# Shaping a nanobody against an LprI-like domain

The surface covered by this nanobody was a largely helical face of the lysozyme inhibitor LprI-like N-terminal domain-containing protein from Enterobacteriaceae. It was rich in glutamate and lysine, whose charged tips can form salt bridges and whose long carbon stems can support nonpolar side chains.

Target sequence: MFFIRKKLLVILLLTAQPLFAAGIEEMLTGPESEFCQSKRSGNDDLSTYIDCLKDEESEVDKAMKAAFDRSLATVQSDDWLLPNVDYENSNSDIVKQNKEAFISNQKNWQKESAQFCELATSRISASAPLYPVLLIQCRINMKKRRIEELNYFSVE

Starting nanobody sequence: QVQLQESGGGLVQAGGSLRLSCAASGRTNGILRMGWYRQAPGKERELVATIGYGGSADYADSVRGRFTIARDNAKNTVYLQMNSLNPEDTAVYYCNAKSFAPGPSGDADYWGQGTQVTVSS

Predicted complex (target, then binder):
């Protein structure tokens, strides 16, 4: 009876791949790694792989900067504040406070997201050949999620 | 959620030039990489060129030096300038946009309907 259940469990585990990334592995994988792996000359060509991923991260950084700039412009726009004016604070003071809050929030997010990726890779030796690949892909994934957060301020 | 509309295909003599355009609409704020693929009759779809948000371009070896990909982020449009065309470039050209979304399914590929490029000898 339990031999049949053990064989069924193994069959289900073997057939469930690769439909879903599970746990922290979702943060260490992505289409950028697949794209950059396709550019390797062979399995020992790690430098092409890592340099490709650094370039992909640079493209995501530019997209995140654009999302941040759009969000910042939106919260400073003339129609962002609802018409109920605070008598103790001018609209220009509120706009200035919002700008400073956005800049500080993005700076703190950058620090915290980098620390998260060091934790997400913490079970893997920093000396492992693929460690830089996993770390860079984690940072890319964090930045994609941040772009989506920033895009909540954009209205189409 | 993203719609892609290609234009600029057609018939051209060998040695000639064409410029393809692809305009993205809909939820375009998530588009990171855009590109062009092509499919000749009886062959698999193959990459021609890709371009990242910041302009970093990549080309298939068969088109390097003859084709140029460019991107206008303000218009959400990607272009493929095709020079020195030869009959082997004859294919349906498809625009691609890679957009991200949260969760395990992550990024999504969007495809245009394709535009025919025919190079006559």
């Amino acid at each position: 009876m339990f031999f049949i259940r053990k064989k069924l469990l193994v069959i289900l585990l073997l057939t469930a791949q690769p439909l879903f990334a599970a746990g922290i592995e979702e943060m260490l994988t992505g289409p950028e790694s697949e794209f950059c792996q396709s550019k390797r000359s062979g399995n020992d060509d790690l430098s092409t792989y890592i340099d490709c991923l650094k370039d992909e991260e640079s493209e995501v950084d530019k997209a995140m900067k654009a999302a941040f700039d759009r969000s910042l412009a939106t919260v400073q726009s003339d129609d962002w504040l609802l018409p109920n004016v605070d008598y103790e604070n001018s609209n220009s003071d509120i706009v200035k406070q919002n700008k400073e809050a956005f800049i500080s929030n993005q700076k703190n997010w950058q620090k915290e997201s980098a620390q998260f990726c060091e934790l997400a890779t913490s079970r893997i030796s920093a000396s492992a050949p693929l460690y830089p690949v996993l770390l860079i892909q984690c940072r890319i994934n964090m930045k994609k999620r941040r772009i989506e957060e920033l895009n909540y301020f954009s209205v189409e | 959620q993203v719609q892609l509309q290609e234009s600029g295909g057609g018939l051209v003599q060998a040695g000639g030039s064409l410029r393809l355009s692809c305009a993205a609409s809909g939820r375009t704020n998530g588009i990171l990489r855009m590109g062009w693929y092509r499919q000749a009759p009886g062959k698999e779809r193959e990459l021609v060129a890709t371009i990242g948000y910041g302009g970093s371009a990549d080309y298939a070896d068969s088109v390097r030096g003859r084709f140029t990909i460019a991107r206008d982020n303000a218009k959400n449009t990607v272009y493929l300038q095709m020079n020195s065309l030869n009959p082997e470039d004859t294919a349906v050209y498809y625009c691609n946009a890679k957009s991200f979304a949260p969760g395990p399914s992550g990024d999504a590929d969007y495809w245009g309907q394709g535009t025919q490029v025919t190079v006559s000898s």

All structures and binding outcomes here were computed, not measured. Residues are numbered sequentially along each chain, not by an antibody scheme.

In the starting model, binder L32 in CDR1 leaned on target K144, and binder R33 formed a salt bridge with target E56. In CDR2, Y53, G54 and G55 made backbone hydrogen bonds to target E59, the Y53 ring lay across target K62, A63 and A66, and binder D58 paired with target K39. CDR3 contributed F100, P102 and D107, which together covered target P31, K144, I147 and E148. Each design was built from the running best, initially this sequence, and compared with it.

## CDR3 and the charged contacts

D107E made predicted binding about the same. Binder D107 had touched target P31 and formed a salt bridge with K144, while lying near the like charge of E32. The longer glutamate kept only the P31 contact, so a lost attraction and a relieved repulsion may have cancelled. The starting sequence stayed the running best.

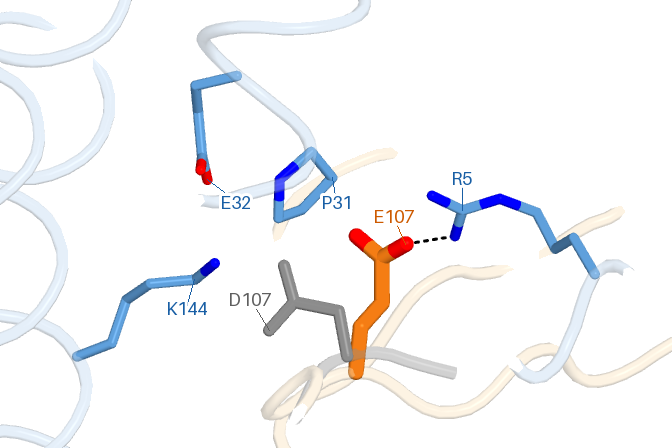
D107E beside target P31, E32 and K144, with the old side chain gray, the new one orange and target residues blue. These views use one predicted model apiece and draw its polar contacts as dashes; the text counts only contacts that most of the models share.

For the R33S+P102R variant, the modelled interface bound worse. Binder R33 had paired with target E56, and P102 had rested against target E148. The variant could not be placed reliably, so its contacts were unknown. Removing a salt bridge or a loop-stiffening proline could each have contributed, and neither replacement was kept.

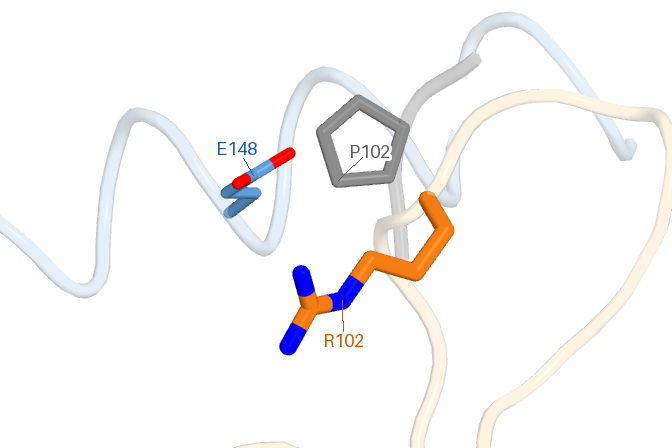
P102R and target E148.

With S99G+A101G in place, the binder was predicted to outperform the running best. Neither original residue had held a steady target contact, and afterward G101 only grazed target E148. Elsewhere, binder N29 gained a backbone hydrogen bond to target N151, and F100 traded target I147 for R145. Glycine permits backbone angles that other residues resist, so the loop may have settled more comfortably. Both replacements were carried forward.

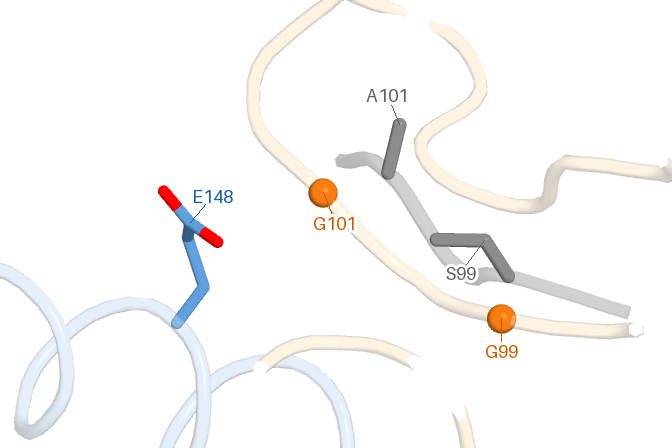
S99G+A101G and target E148.

S56R+F100L made predicted binding weaker. Binder S56 had touched target E59, whereas arginine reached D55 and formed a salt bridge with E56, but also approached the positive K39. Binder L100 contacted target K144, I147 and E148 in place of K144 and R145, and G55 lost its hydrogen bond to target E59. Disturbing CDR2 may have cost more than the new salt bridge returned. The pair was set aside.

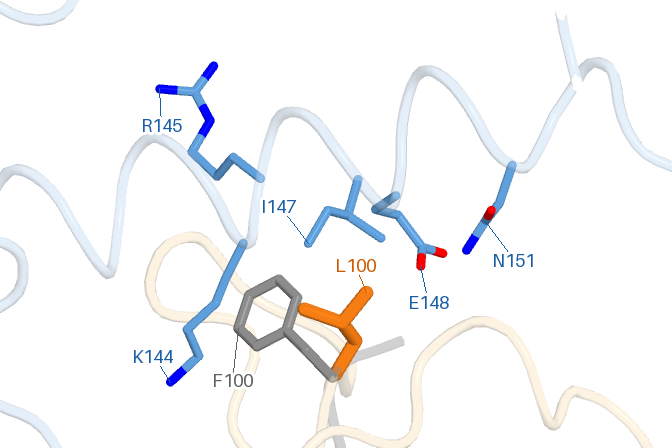
F100L among target K144, R145, I147 and E148.

## CDR1 and CDR2 along the helices

For the Y53F+G54P variant, the computed interface bound far worse, and no dependable pose emerged. Both original residues had made backbone hydrogen bonds to target E59. Proline lacks a backbone amide hydrogen and restricts the turn, which offered a plausible explanation, although the loss of the tyrosine hydroxyl was not tested separately. The running best stood.

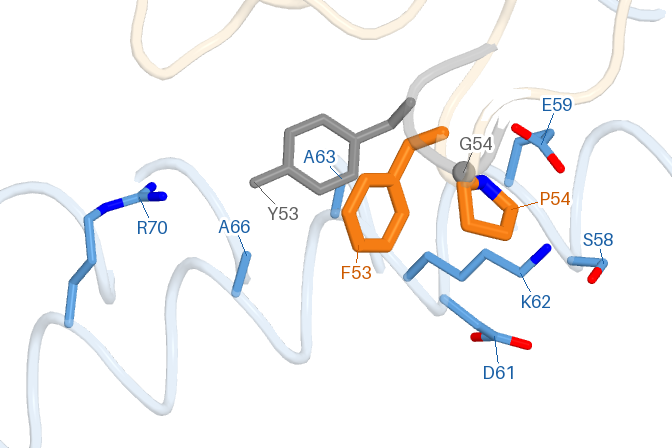
Y53F+G54P laid onto the earlier pose, near target E59, K62, A63 and A66.

With T28K+L32F in place, the binder fell far below the running best in the predictions. Binder T28 had only brushed target E156, while L32 had sat against target K144. The variant's position was too uncertain to show new contacts. A rigid ring may have fitted poorly in leucine's space, but the added lysine could also have mattered. Both were dropped.

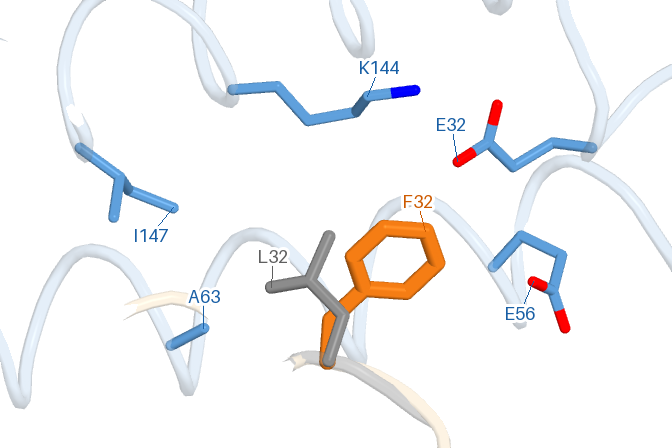
L32F near target A63, K144 and I147.

R33Y+G54D made expected binding far weaker, leaving no trustworthy pose. Tyrosine could not reproduce binder R33's salt bridge to target E56, and aspartate put a negative charge where G54 had bonded to target E59. Both plausibly suited this acidic patch poorly, and neither was retained.

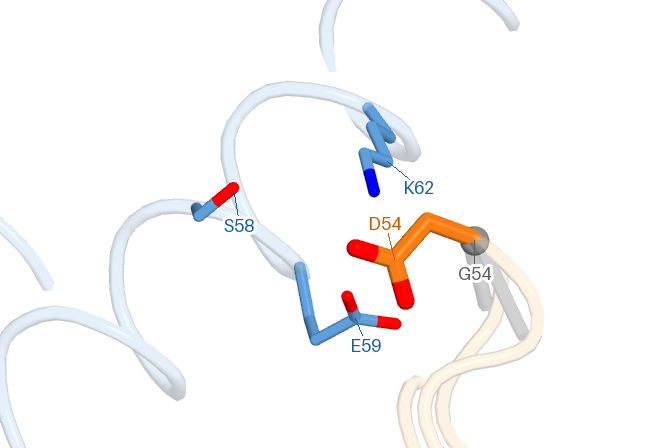
G54D laid onto the earlier pose, beside target S58, E59 and K62.

## CDR3 and the K144 patch

For the F100L+D107E variant, the modelled interface bound better. Binder F100 had touched target K144 and R145, while leucine lay against K144, I147 and E148. Binder E107 stayed on target P31 and near E32, without the salt bridge to K144. Further along the loop, P104 gained contact with target E26 and M27.

Both replacements were carried forward. D107E had been neutral alone on the starting sequence, and F100L had lost ground alongside S56R, so the benefit may have depended on how the whole loop sat.

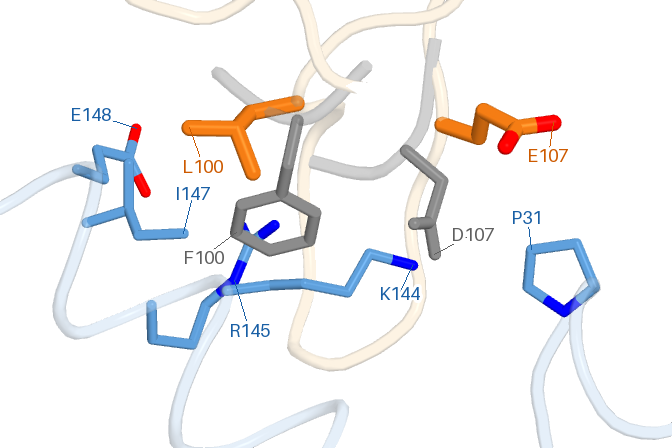
F100L+D107E with target P31, K144, R145, I147 and E148.

With G103N+E107D in place, the binder was predicted to underperform the running best by a wide margin. Binder G103 had made a backbone hydrogen bond to target R145, and E107 had touched target P31. Neither new residue held a lasting contact. Aspartate had served at 107 earlier, which cast suspicion on the loss of glycine without proving it responsible. The pair was discarded.

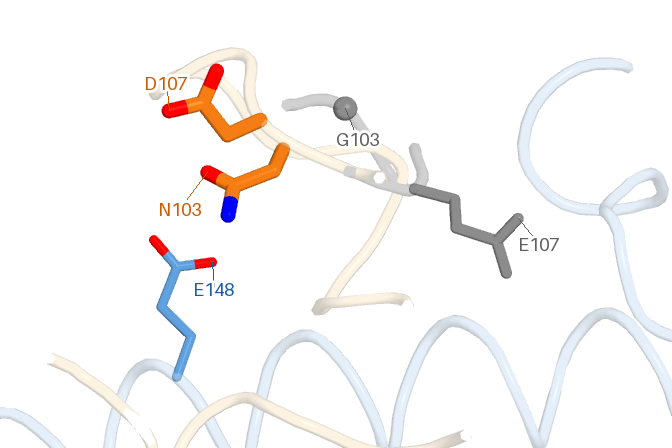
G103N+E107D near target E148, with the old binder laid onto the new pose.

L32F+P104D made computed binding far weaker, and the variant had no well-defined placement. Binder L32 had contacted target K144, and P104 had rested on target E26 and M27. Aspartate would be an awkward neighbor for a glutamate and a nonpolar methionine, while phenylalanine again accompanied a large loss. Neither was adopted.

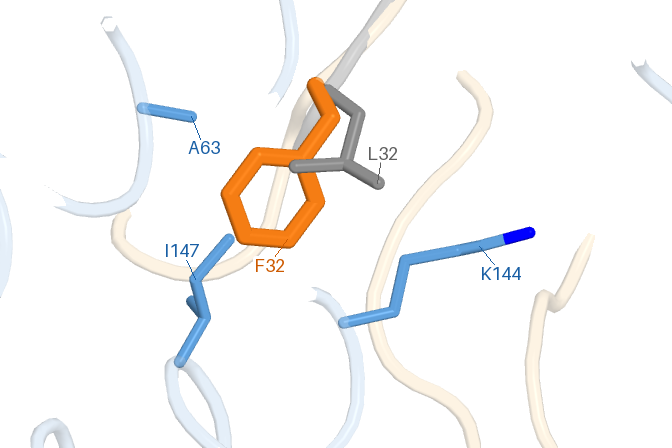
L32F laid onto the earlier pose, with target A63, K144 and I147.

## Around target N151 and E59

For the N29R+G52Y variant, the predicted interface bound worse. Binder R29 preserved asparagine's contacts with target R70 and N151 and added S154 and E156, but brought positive charge close to R70. Binder G52 had skimmed target E59, whereas tyrosine lay against E56 and E59 and hydrogen-bonded to E56.

Binder S56 also gained a hydrogen bond to target E59, but R33 lost its salt bridge, and Y53 lost its hold on target E59 and K62. The new contacts seemed to displace more valuable ones, and the running best was unchanged.

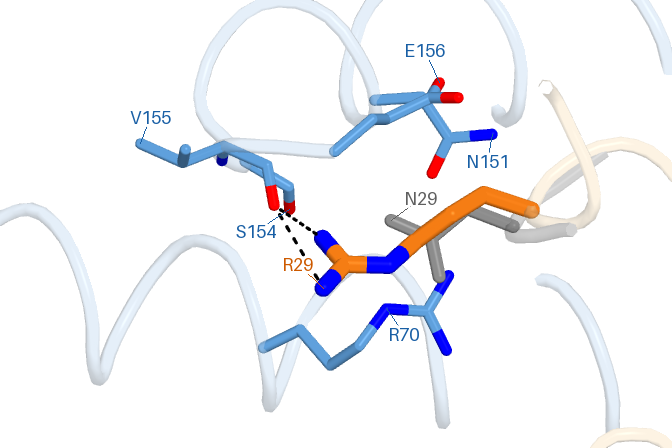
N29R among target R70, N151, S154 and E156.

With N29H+G54D in place, the binder was expected to trail far behind the running best. Binder N29 had engaged target R70 and N151, and G54 had bonded to target E59, but no reliable pose showed what replaced those contacts. Repulsion between D54 and target E59 would fit both designs containing G54D, though histidine's share was unknown. Both replacements were left behind.

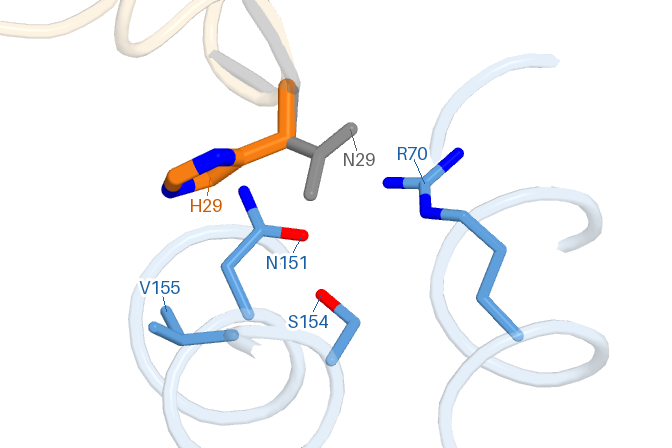
N29H laid onto the earlier pose, near target R70, N151 and S154.

## The CDR3 tip and neighboring loops

G103Y+P104D made modelled binding far weaker. The backbone hydrogen bond from binder position 103 moved from target R145 to E148, and D104 lost proline's contacts with target E26 and M27. Binder E107 gained a salt bridge to target K144, which apparently could not compensate for the rearranged tip. The design was not kept.

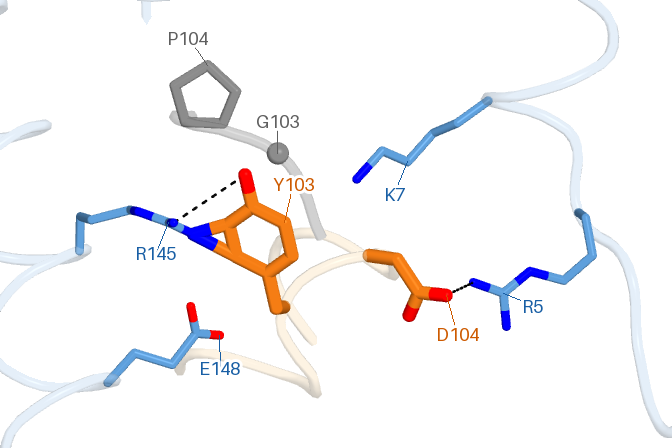
G103Y+P104D near target R145 and E148, with the old binder laid onto the new pose.

For the L32N variant, the computed interface bound far worse, with no credible pose. Binder L32 had leaned on target K144, and asparagine is similar in size but polar. Because this replacement came alone, it tied the loss to position 32 and suggested a need for nonpolar surface there. Leucine stayed.

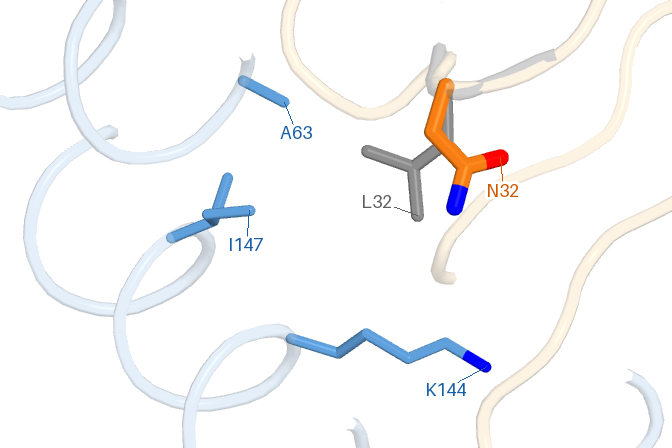
L32N laid onto the earlier pose, beside target A63, K144 and I147.

With G52L+G55N in place, the binder was predicted to fall far short of the running best. Binder G52 had lightly touched target E59, and G55 had made a backbone hydrogen bond to it. The new contacts could not be established, but added side chains may have crowded or reshaped the turn. Both glycines remained.

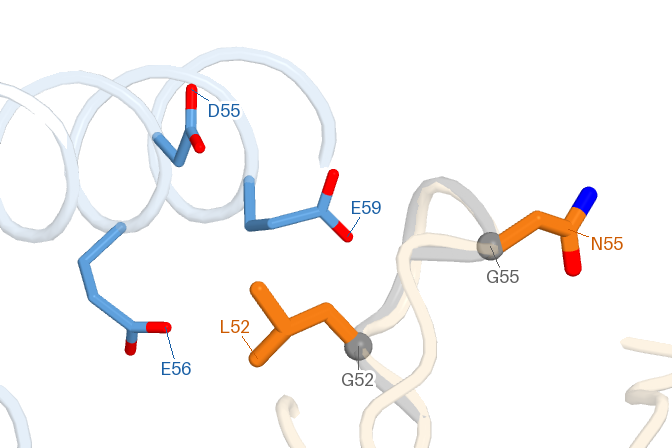
G52L+G55N laid onto the earlier pose, with target D55, E56 and E59.

P104I made predicted binding stronger. Binder P104 had touched target E26 and M27, while isoleucine kept M27 and exchanged E26 for N141. A larger, branched nonpolar side chain probably fitted better beside methionine, consistent with the losses in both designs carrying aspartate here. The replacement was carried forward.

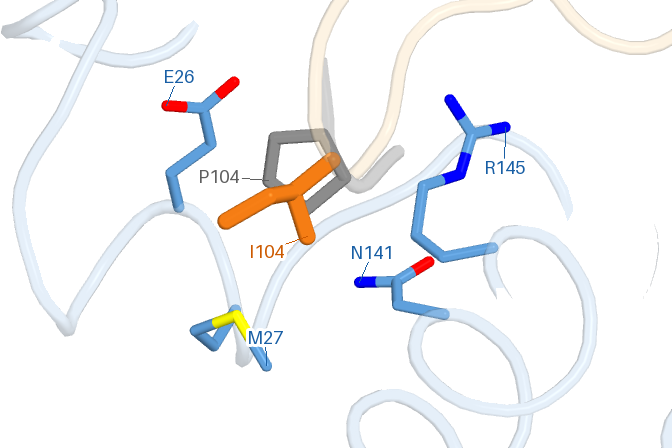
P104I among target E26, M27, N141 and R145.

## The whole interface

The best design overall carried S99G+F100L+A101G+P104I+D107E, all in CDR3. It was predicted to bind far better than the start, and its interface was modelled with confidence.

Final nanobody sequence: QVQLQESGGGLVQAGGSLRLSCAASGRTNGILRMGWYRQAPGKERELVATIGYGGSADYADSVRGRFTIARDNAKNTVYLQMNSLNPEDTAVYYCNAKGLGPGISGEADYWGQGTQVTVSS

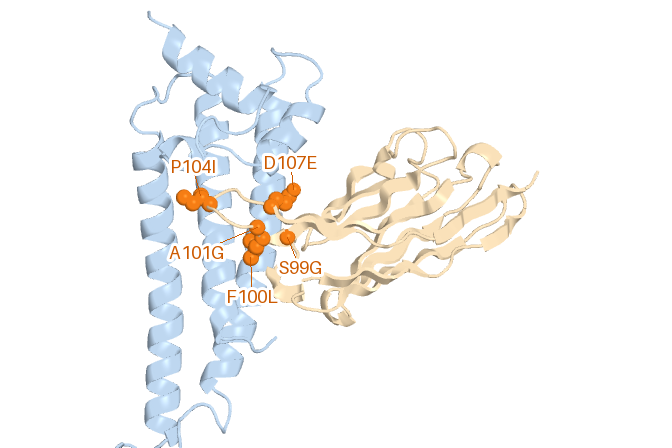
The final complex, with the target pale blue, the binder pale orange and side chains that differ from the start as orange spheres.

In CDR1, the predictions favored nonpolar leucine at 32 against target K144, positive arginine at 33 opposite target E56, and neutral, polar N29 beside target R70, N151 and E156. In CDR2, they favored a compact turn, with glycines at 52, 54 and 55, presenting its backbone to target E59. Aromatic Y53 covered the adjoining helix, and acidic D58 met target K39.

In CDR3, they favored glycines at 99, 101 and 103, the latter two making backbone hydrogen bonds to target R145. Aliphatic side chains suited position 100, against target K144, I147 and E148, and position 104, against target M27 and N141. Binder E107 rested on target P31 without needing a salt bridge.

The predictions disfavored asparagine at 32. On the less direct evidence of paired replacements, they also argued against phenylalanine at 32, removing R33, aspartate at 54 or 104, and replacing the glycines at 52, 54, 55 or 103.